Designing an antibody Fv against a Curtobacterium DUF779 domain-containing protein

The target, a DUF779 domain-containing protein from Curtobacterium: MKSIEALRMPRPGERAIVDALADVAQGESTNALRQQAATMLVAANCGCGCGSFNVSLTEPVPAAAAEEVPTLVSSEPAIEVLPVFSPSGRLASVEVTYFLDEARGVPAPGSLMLGPSG

The starting Fv, with each chain numbered sequentially: VH: EVQLVESGGGLVQPGGSLRLSCAASGFTFSSYSMNWVRQAPGKGLEWVSYISSDGSTIYYADSVKGRFTISRDNAKNSLYLQMNSLRAEDTAVYYCARSPHIPPDKNTLGSLVYWGQGTLVTVSS VL: DIVMTQSPLSLPVTPGEPASISCRSSQSPPNYYDSRRFDWYLQKPGQSPQLLIYLVSNRLSGVPDRFSGSGSGTDFTLKISRVEAEDVGVYYCMQYISGTTFGQGTRLEIK

Folding the sequences together gives this model.
């Protein structure tokens, strides 16, 4: 039987990554994601060591639009940090992808850059 | 150092079967999704199949559905491709390739970052 | 399925000159994040394919600055500002928005 995971406060690195995503967001999503970051709890980690985490928003907060929030990336190590939103515009997870190297948890925001717009 | 080594290729008649293996080392195999990609002689690349890190999600190219079965044994750091009902158009070099680290519940294929050297399958009378 | 169409299929180039390879997707991506699920691969003669550029424009570590990727929507381009002899091989674009499909390949050769 799988244990029920309790909600917890975000670790400093988890909060910092969402703040960094808000800093690069566009339009109304900048403010929306900042408000979501301020109230978020962490529901679960993937358990795989990548630093990805699920988010629970327990308070009313403005919606963000996924198309207004670009990803954060790094080239060394090759990483993408992807925000995933529910259909209602509430942050549901932050997914961290390590392309080349073994996963090393949540990257420091200072090591990341705005992902390309294409 | 990440290494992927394919084996099990060879000459087989149409309608026959082969099982390909890919031995992985230098990384935590059970944390990564894996792929098979093939290349017919003198032709381009064709993605064949995908399996998630825990084996719960599997995809096939339409050209191989029902004939090929991808599997993995995480305890043995091994990826497999069982190929049945082989046809001449299945003649190709078969590569295994590692996806980036992606959570197993995500339905997203990824970049193909590490590739093996390939193993040749020839289907001929 | 999404079809990736490369142009040209054969690209003879004089060393030191620029080269440009186009790739077009048969379908528009459904959102911004999926629009970036696009890579370039190089297969040098006698070798396995290797990732060159990921997420449209990010060079993998060790890839020279003369390579650049760009694109949006359905149209993507790989440019080499000054072709060198070591750049010979077949270049493939790949999408992983829906399934995984490669372009047909562009064979770059030195004239």
């Amino acid at each position: 039987m799988k244990s029920i995971e309790a909600l917890r406060m975000p670790r400093p690195g988890e909060r910092a990554i969402v703040d960094a995503l808000a800093d690069v967001a566009q339009g109304e999503s900048t403010n929306a994601l900042r408000q979501q970051a301020a109230t978020m709890l962490v529901a679960a980690n993937c358990g795989c060591g990548c630093g990805s985490f699920n988010v629970s928003l327990t308070e009313p907060v403005p919606a963000a639009a996924a198309e207004e929030v670009p990803t954060l990336v790094s080239s060394e190590p090759a990483i993408e940090v992807l925000p995933v939103f529910s259909p209602s515009g509430r942050l549901a997870s932050v997914e961290v992808t390590y392309f080349l190297d073994e996963a090393r948890g949540v990257p420091a925001p200072g090591s990341l850059m705005l992902g390309p717009s294409g | 150092e990440v290494q992927l080594v394919e084996s099990g290729g060879g000459l087989v008649q149409p309608g026959g079967s082969l099982r390909l293996s890919c031995a992985a080392s230098g990384f935590t195999f059970s944390s990564y999704s894996m792929n098979w990609v093939r290349q017919a002689p003198g032709k381009g690349l064709e993605w064949v199949s995908y399996i998630s890190s825990d084996g719960s999600t599997i995809y096939y190219a339409d050209s191989v559905k029902g004939r090929f079965t991808i599997s993995r044994d995480n305890a043995k750091n091994s990826l497999y491709l069982q190929m049945n009902s082989l046809r001449a158009e299945d003649t190709a070099v078969y590569y295994c390739a590692r996806s980036p680290h992606i959570p197993p519940d995500k339905n997203t294929l990824g970049s193909l970052v590490y590739w093996g050297q390939g193993t040749l399958v020839t289907v001929s009378s | 399925d999404i079809v990736m169409t490369q142009s040209p299929l054969s690209l003879p180039v004089t060393p030191g000159e620029p080269a440009s390879i186009s790739c077009r997707s048969s379908q528009s991506p459904p959102n911004y994040y999926d629009s970036r699920r696009f890579d370039w691969y190089l297969q040098k003669p006698g070798q396995s394919p290797q990732l060159l550029i990921y997420l449209v424009s990010n060079r993998l570590s060790g890839v020279p600055d003369r390579f650049s990727g760009s694109g949006s929507g359905t149209d993507f381009t790989l440019k080499i500002s000054r072709v060198e002899a070591e750049d010979v091989g077949v270049y493939y674009c790949m999408q992983y928005i829906s399934g995984t499909t490669f372009g047909q390949g562009t064979r770059l050769e030195i004239k």

All structures and binding outcomes here are predicted by computation rather than measured.

Round 1. Heavy-chain Arg98, in CDR-H3, hydrogen-bonds to the backbone of target Leu100. What follows from the replacement Arg98 to Leu? Result: The variant ranks lower, and the starting design remains the current lead. No reliable binding arrangement emerges, so any explanation is tentative, but a leucine side chain cannot donate that hydrogen bond.

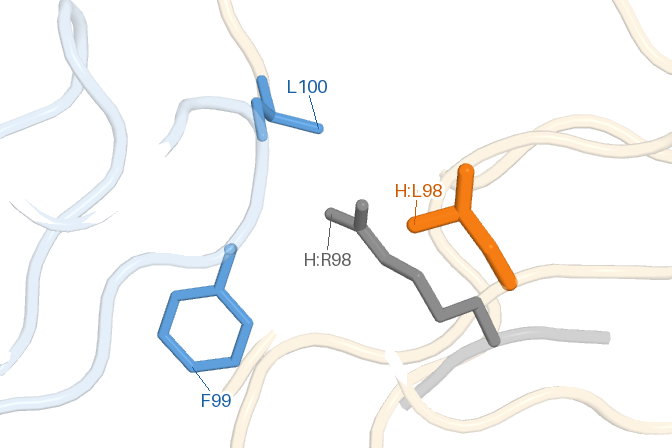
Heavy-chain Arg98 to Leu, with the old side chain in gray, the new in orange, and target Phe99 and Leu100 in blue. Throughout, dashed lines are the polar contacts of just the one model drawn; some don't hold up in repeat predictions, and the text doesn't count them.

Round 2. What if an aromatic ring takes the place of the same hydrogen-bond donor, with heavy-chain Arg98 to Phe? Result: This is expected to reduce affinity, so arginine stays. The modelled complex is again too uncertain to read, though phenylalanine also lacks a donor.

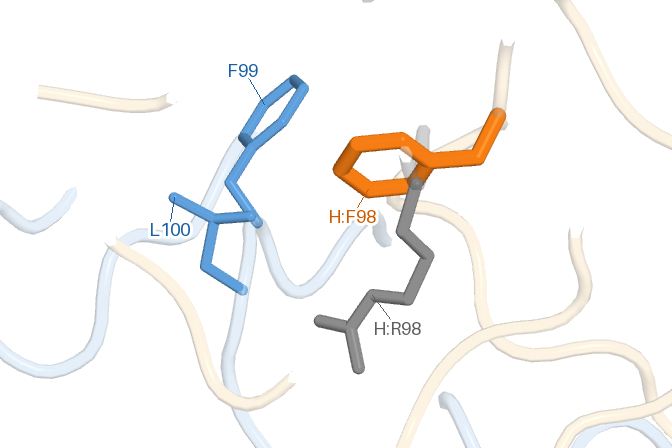
Heavy-chain Arg98 to Phe, beside target Phe99 and Leu100.

Round 3. Heavy-chain Ser111, in CDR-H3, rests against target Phe99. How does Ser111 to Phe fare? Result: It ranks lower than the current lead and is dropped. The Fv cannot be placed on the target with confidence; the ring may be too bulky here.

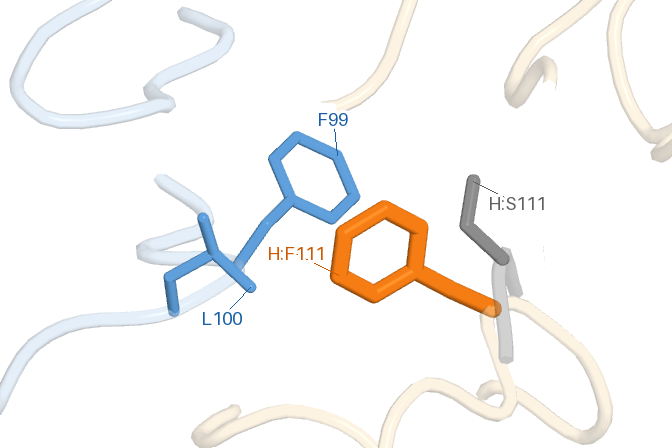
Heavy-chain Ser111 to Phe, near target Phe99 and Leu100.

Round 4. Light-chain Leu60, in CDR-L2, lies against target Leu100. What does Leu60 to Arg do? Result: The replacement is expected to reduce affinity, and leucine is kept. There is no dependable structure to inspect, but a charged group plausibly makes a poor partner for a hydrophobic side chain.

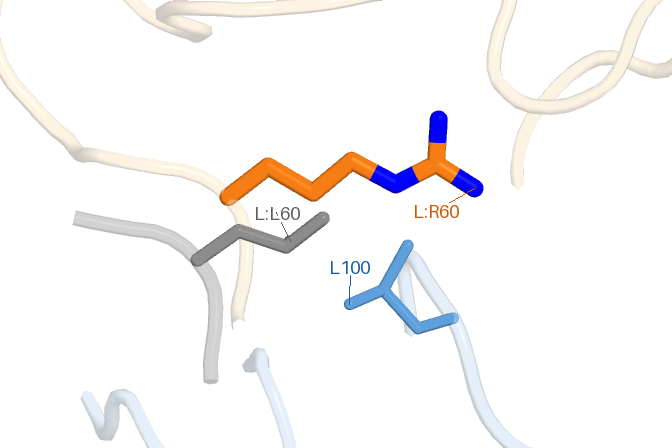
Light-chain Leu60 to Arg, beside target Leu100.

Round 5. Light-chain Asn58, also in CDR-L2, touches target Pro116. Where does Asn58 to Leu rank? Result: It ranks higher and becomes the current lead. Leucine keeps the Pro116 contact and reaches target Val73, while light-chain Tyr32 gains contact with target Glu67. A nonpolar side chain probably suits the valine and proline surface better than an amide does.

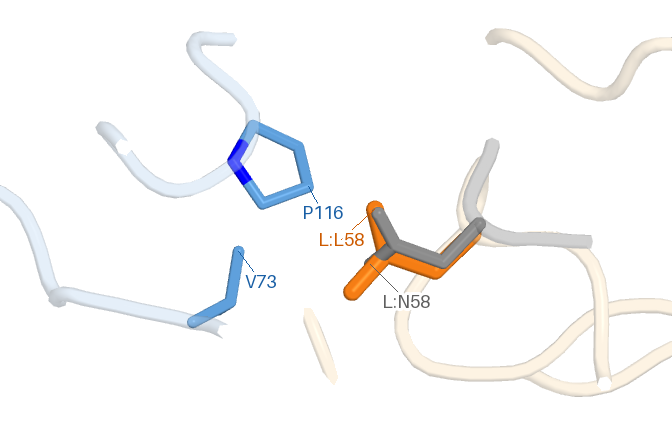
Light-chain Asn58 to Leu, with target Val73 and Pro116.

Round 6. Heavy-chain Asp105, in CDR-H3, has no consistent contact with the target. Does removing its charge, with Asp105 to Asn, matter? Result: The ranking is essentially unchanged, and aspartate stays. Asparagine finds no lasting partner either, although light-chain Tyr54 picks up contact with target Ala78. The charge seems to matter little.

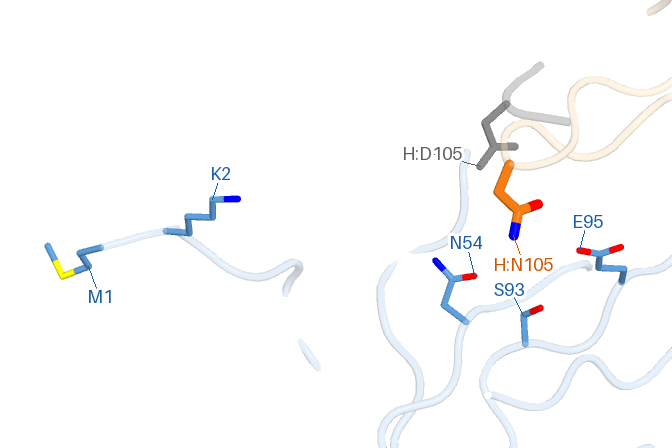
Heavy-chain Asp105 to Asn, with target Lys2, Asn54, Ser93 and Glu95.

Round 7. What happens when heavy-chain Arg98, bonded to the target Leu100 backbone, becomes a short polar residue through Arg98 to Thr? Result: The design ranks lower and is set aside. Threonine makes no stable contact, probably because its hydroxyl cannot reach far enough. Hydrogen bonds from heavy-chain Thr28 to target Glu102 and from light-chain Tyr33 to target Ala66 also disappear, as does the contact of light-chain Tyr32 with target Glu67.

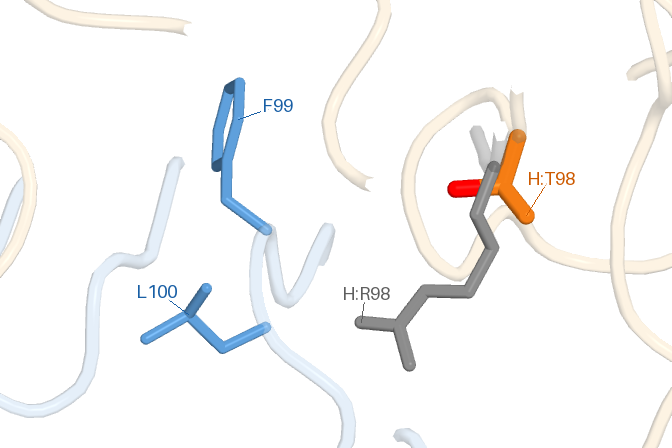
Heavy-chain Arg98 to Thr, near target Phe99 and Leu100.

Round 8. Light-chain Ser35, in CDR-L1, has no regular partner on the target. What comes of Ser35 to Trp? Result: This is expected to enhance affinity and joins the current lead. Tryptophan lies along target Pro116, Ser117 and Gly118. Light-chain Arg36 and Tyr54 gain contacts with target Thr71 and Ala78, respectively, while light-chain Leu58 loses Pro116. Covering the end of the target chain might help, but so might a shift in the loop once serine is gone.

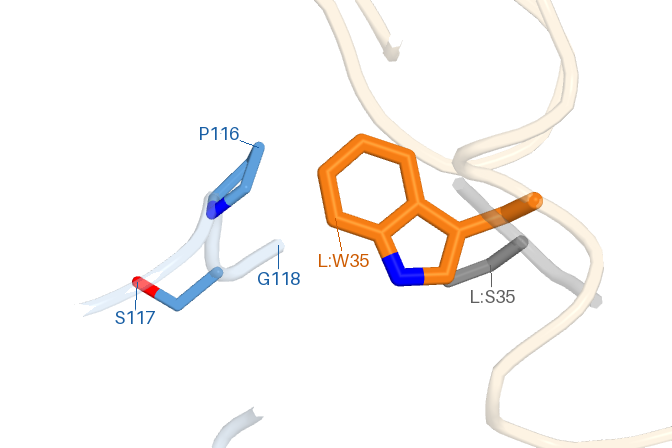
Light-chain Ser35 to Trp, with target Pro116, Ser117 and Gly118.

Round 9. Light-chain Leu58 now touches only target Val73. How does the more flexible side chain of Leu58 to Met compare? Result: The two rank about level, so leucine remains. Methionine holds Val73 and adds target Ser75, suggesting that either hydrophobic residue serves and the extra reach contributes little.

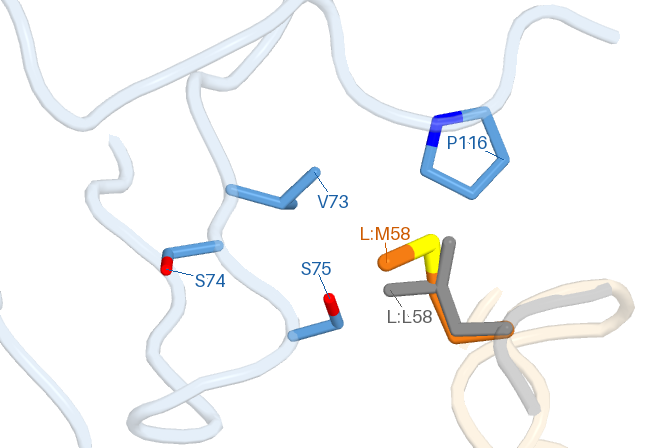
Light-chain Leu58 to Met, with target Val73, Ser74, Ser75 and Pro116.

Round 10. Light-chain Trp35 covers target Pro116, Ser117 and Gly118. What is the effect of Trp35 to Ala? Result: Predicted affinity is about the same, and the current lead keeps tryptophan. Alanine only grazes Gly118, but light-chain Arg36 now meets Ser117 and light-chain Leu58 recovers Pro116. These residues may compensate, or the earlier gain may owe more to removing serine than to adding a ring.

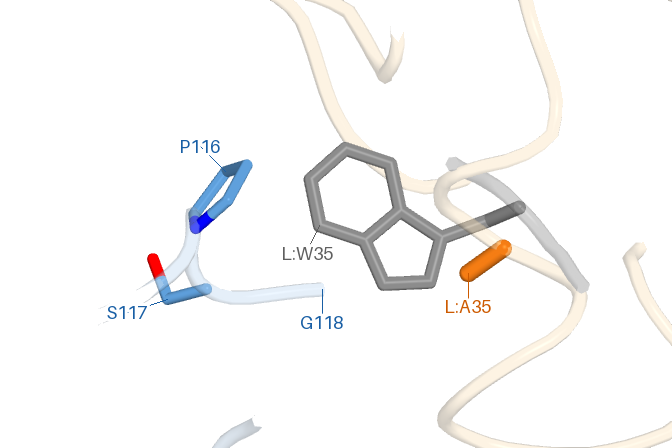
Light-chain Trp35 to Ala, beside target Pro116, Ser117 and Gly118.

Round 11. Heavy-chain Ser111 still sits against target Phe99. What about Ser111 to Tyr, which carries its hydroxyl on a ring? Result: The variant ranks lower, and serine is retained. Tyrosine touches target Ala78, Phe99 and Leu100. However, heavy-chain Thr28 and light-chain Tyr54 lose hydrogen bonds to target Glu102 and Ser74, respectively, and heavy-chain His101 leaves target Cys50. Together with the phenylalanine result, this suggests that bulk here displaces other parts of the interface.

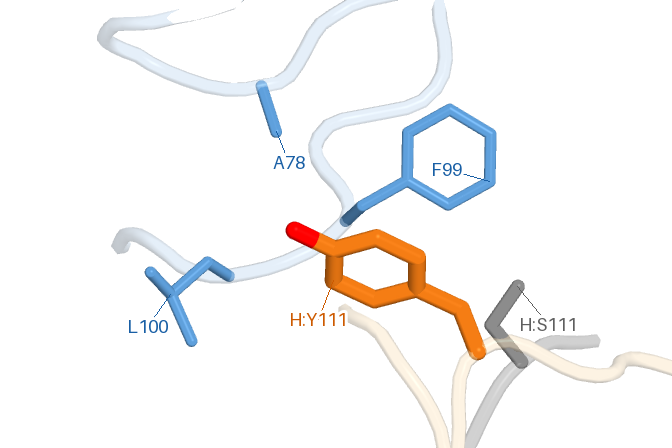
Heavy-chain Ser111 to Tyr, with target Ala78, Phe99 and Leu100.

Round 12. Light-chain Leu58 contacts target Val73. With light-chain Trp35 now present, what does the reversal Leu58 to Asn bring? Result: It is expected to reduce affinity, so leucine stays. Asparagine merely brushes target Val73 and Pro116, supporting the inference that this position prefers a hydrophobic side chain.

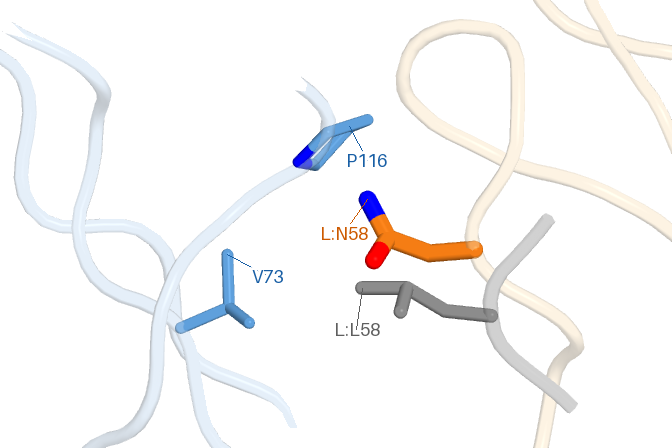
Light-chain Leu58 to Asn, near target Val73 and Pro116.

Round 13. Heavy-chain Pro103, in CDR-H3, leans on target Glu95. How does Pro103 to Leu turn out? Result: It ranks roughly even with the current lead and is not adopted. Leucine touches target Cys46 and Ser52 as well as Glu95. Added nonpolar contact may be worth little on this partly polar surface.

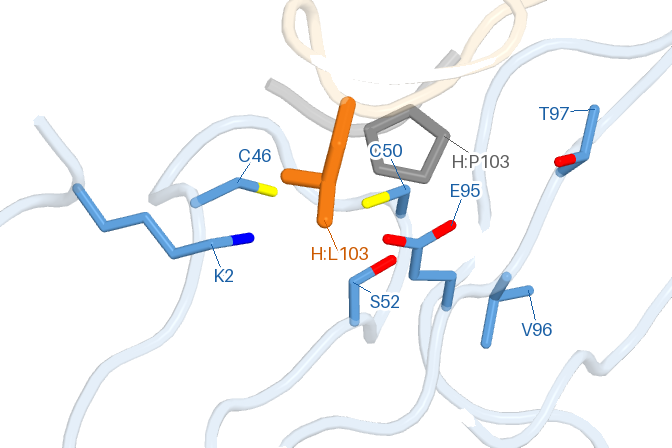
Heavy-chain Pro103 to Leu, with target Cys46, Ser52 and Glu95.

Round 14. What if a small branched hydrocarbon replaces the arginine bonded to the target Leu100 backbone, as in heavy-chain Arg98 to Val? Result: The design ranks lower, leaving arginine in place. Valine makes no persistent contact. Light-chain Arg36 gains a hydrogen bond to the target Pro116 backbone, while light-chain Tyr54 loses its bond to target Ser74. Every replacement tried here lacks arginine's long reach and charged donor group, a likely common cause.

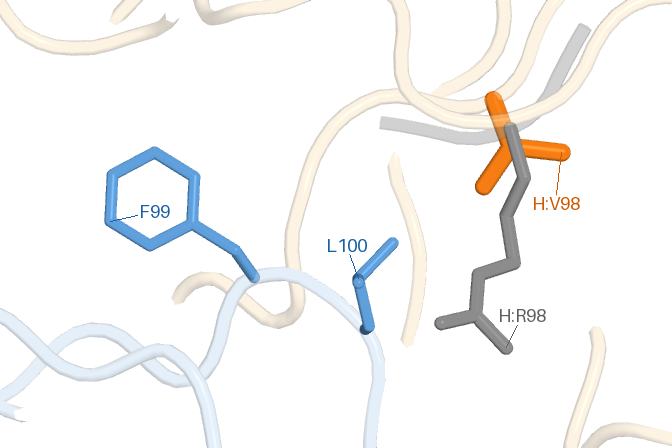
Heavy-chain Arg98 to Val, beside target Phe99 and Leu100.

Round 15. Heavy-chain Pro103 remains against target Glu95. What does an amide do there, with Pro103 to Asn? Result: This replacement is expected to enhance affinity and is carried forward. Asparagine hydrogen-bonds to Glu95 and touches target Ser52. Heavy-chain Pro104 gains contact with target Cys48, while heavy-chain His101 loses target Cys50 and light-chain Arg36 loses target Thr71. The hydrogen bond, which neither proline nor leucine can make through its side chain, is the likely advantage.

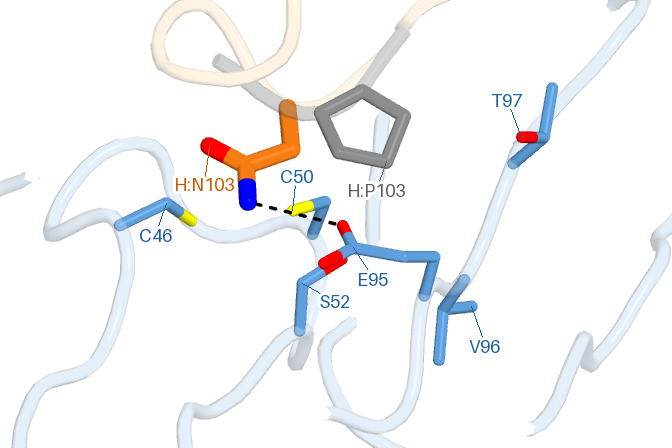
Heavy-chain Pro103 to Asn, with target Cys46, Ser52 and Glu95.

The best design overall combines light-chain Asn58 to Leu, light-chain Ser35 to Trp and heavy-chain Pro103 to Asn. It ranks far higher than the start, and its interface is predicted with moderate confidence.

Its sequence: VH: EVQLVESGGGLVQPGGSLRLSCAASGFTFSSYSMNWVRQAPGKGLEWVSYISSDGSTIYYADSVKGRFTISRDNAKNSLYLQMNSLRAEDTAVYYCARSPHINPDKNTLGSLVYWGQGTLVTVSS VL: DIVMTQSPLSLPVTPGEPASISCRSSQSPPNYYDWRRFDWYLQKPGQSPQLLIYLVSLRLSGVPDRFSGSGSGTDFTLKISRVEAEDVGVYYCMQYISGTTFGQGTRLEIK

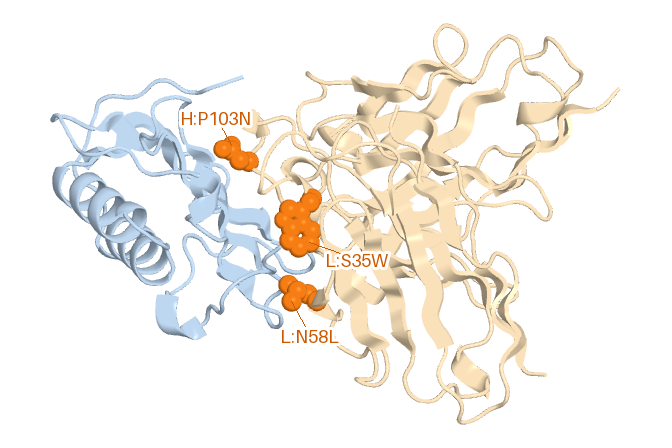
The final complex, with the target in pale blue, the Fv in pale orange and side chains that differ from the start as orange spheres.

What, then, does this target want from a binder? The predictions favor hydrophobic cover for target Phe99 and Leu100, supplied by heavy-chain Pro100, Val113 and Tyr114 and light-chain Tyr54, Leu55 and Leu60. Around this patch, heavy-chain His101 pairs backbone to backbone with target Tyr98, and light-chain Tyr33 bonds to the backbone of target Ala66 and Val69. Heavy-chain Lys106 and light-chain Arg37 form salt bridges with target Glu95 and Glu80, respectively. Of these Fv residues, only Leu60 is tested by replacement.

Among the other tested positions, the predictions favor arginine at heavy-chain 98, a small residue at heavy-chain 111, a hydrogen-bond donor such as asparagine at heavy-chain 103, and leucine or methionine at light-chain 58. At light-chain 35, tryptophan outranks serine, but alanine does about as well as tryptophan. They disfavor shorter or nonpolar side chains at heavy-chain 98, aromatic bulk at heavy-chain 111, asparagine at light-chain 58 and arginine at light-chain 60.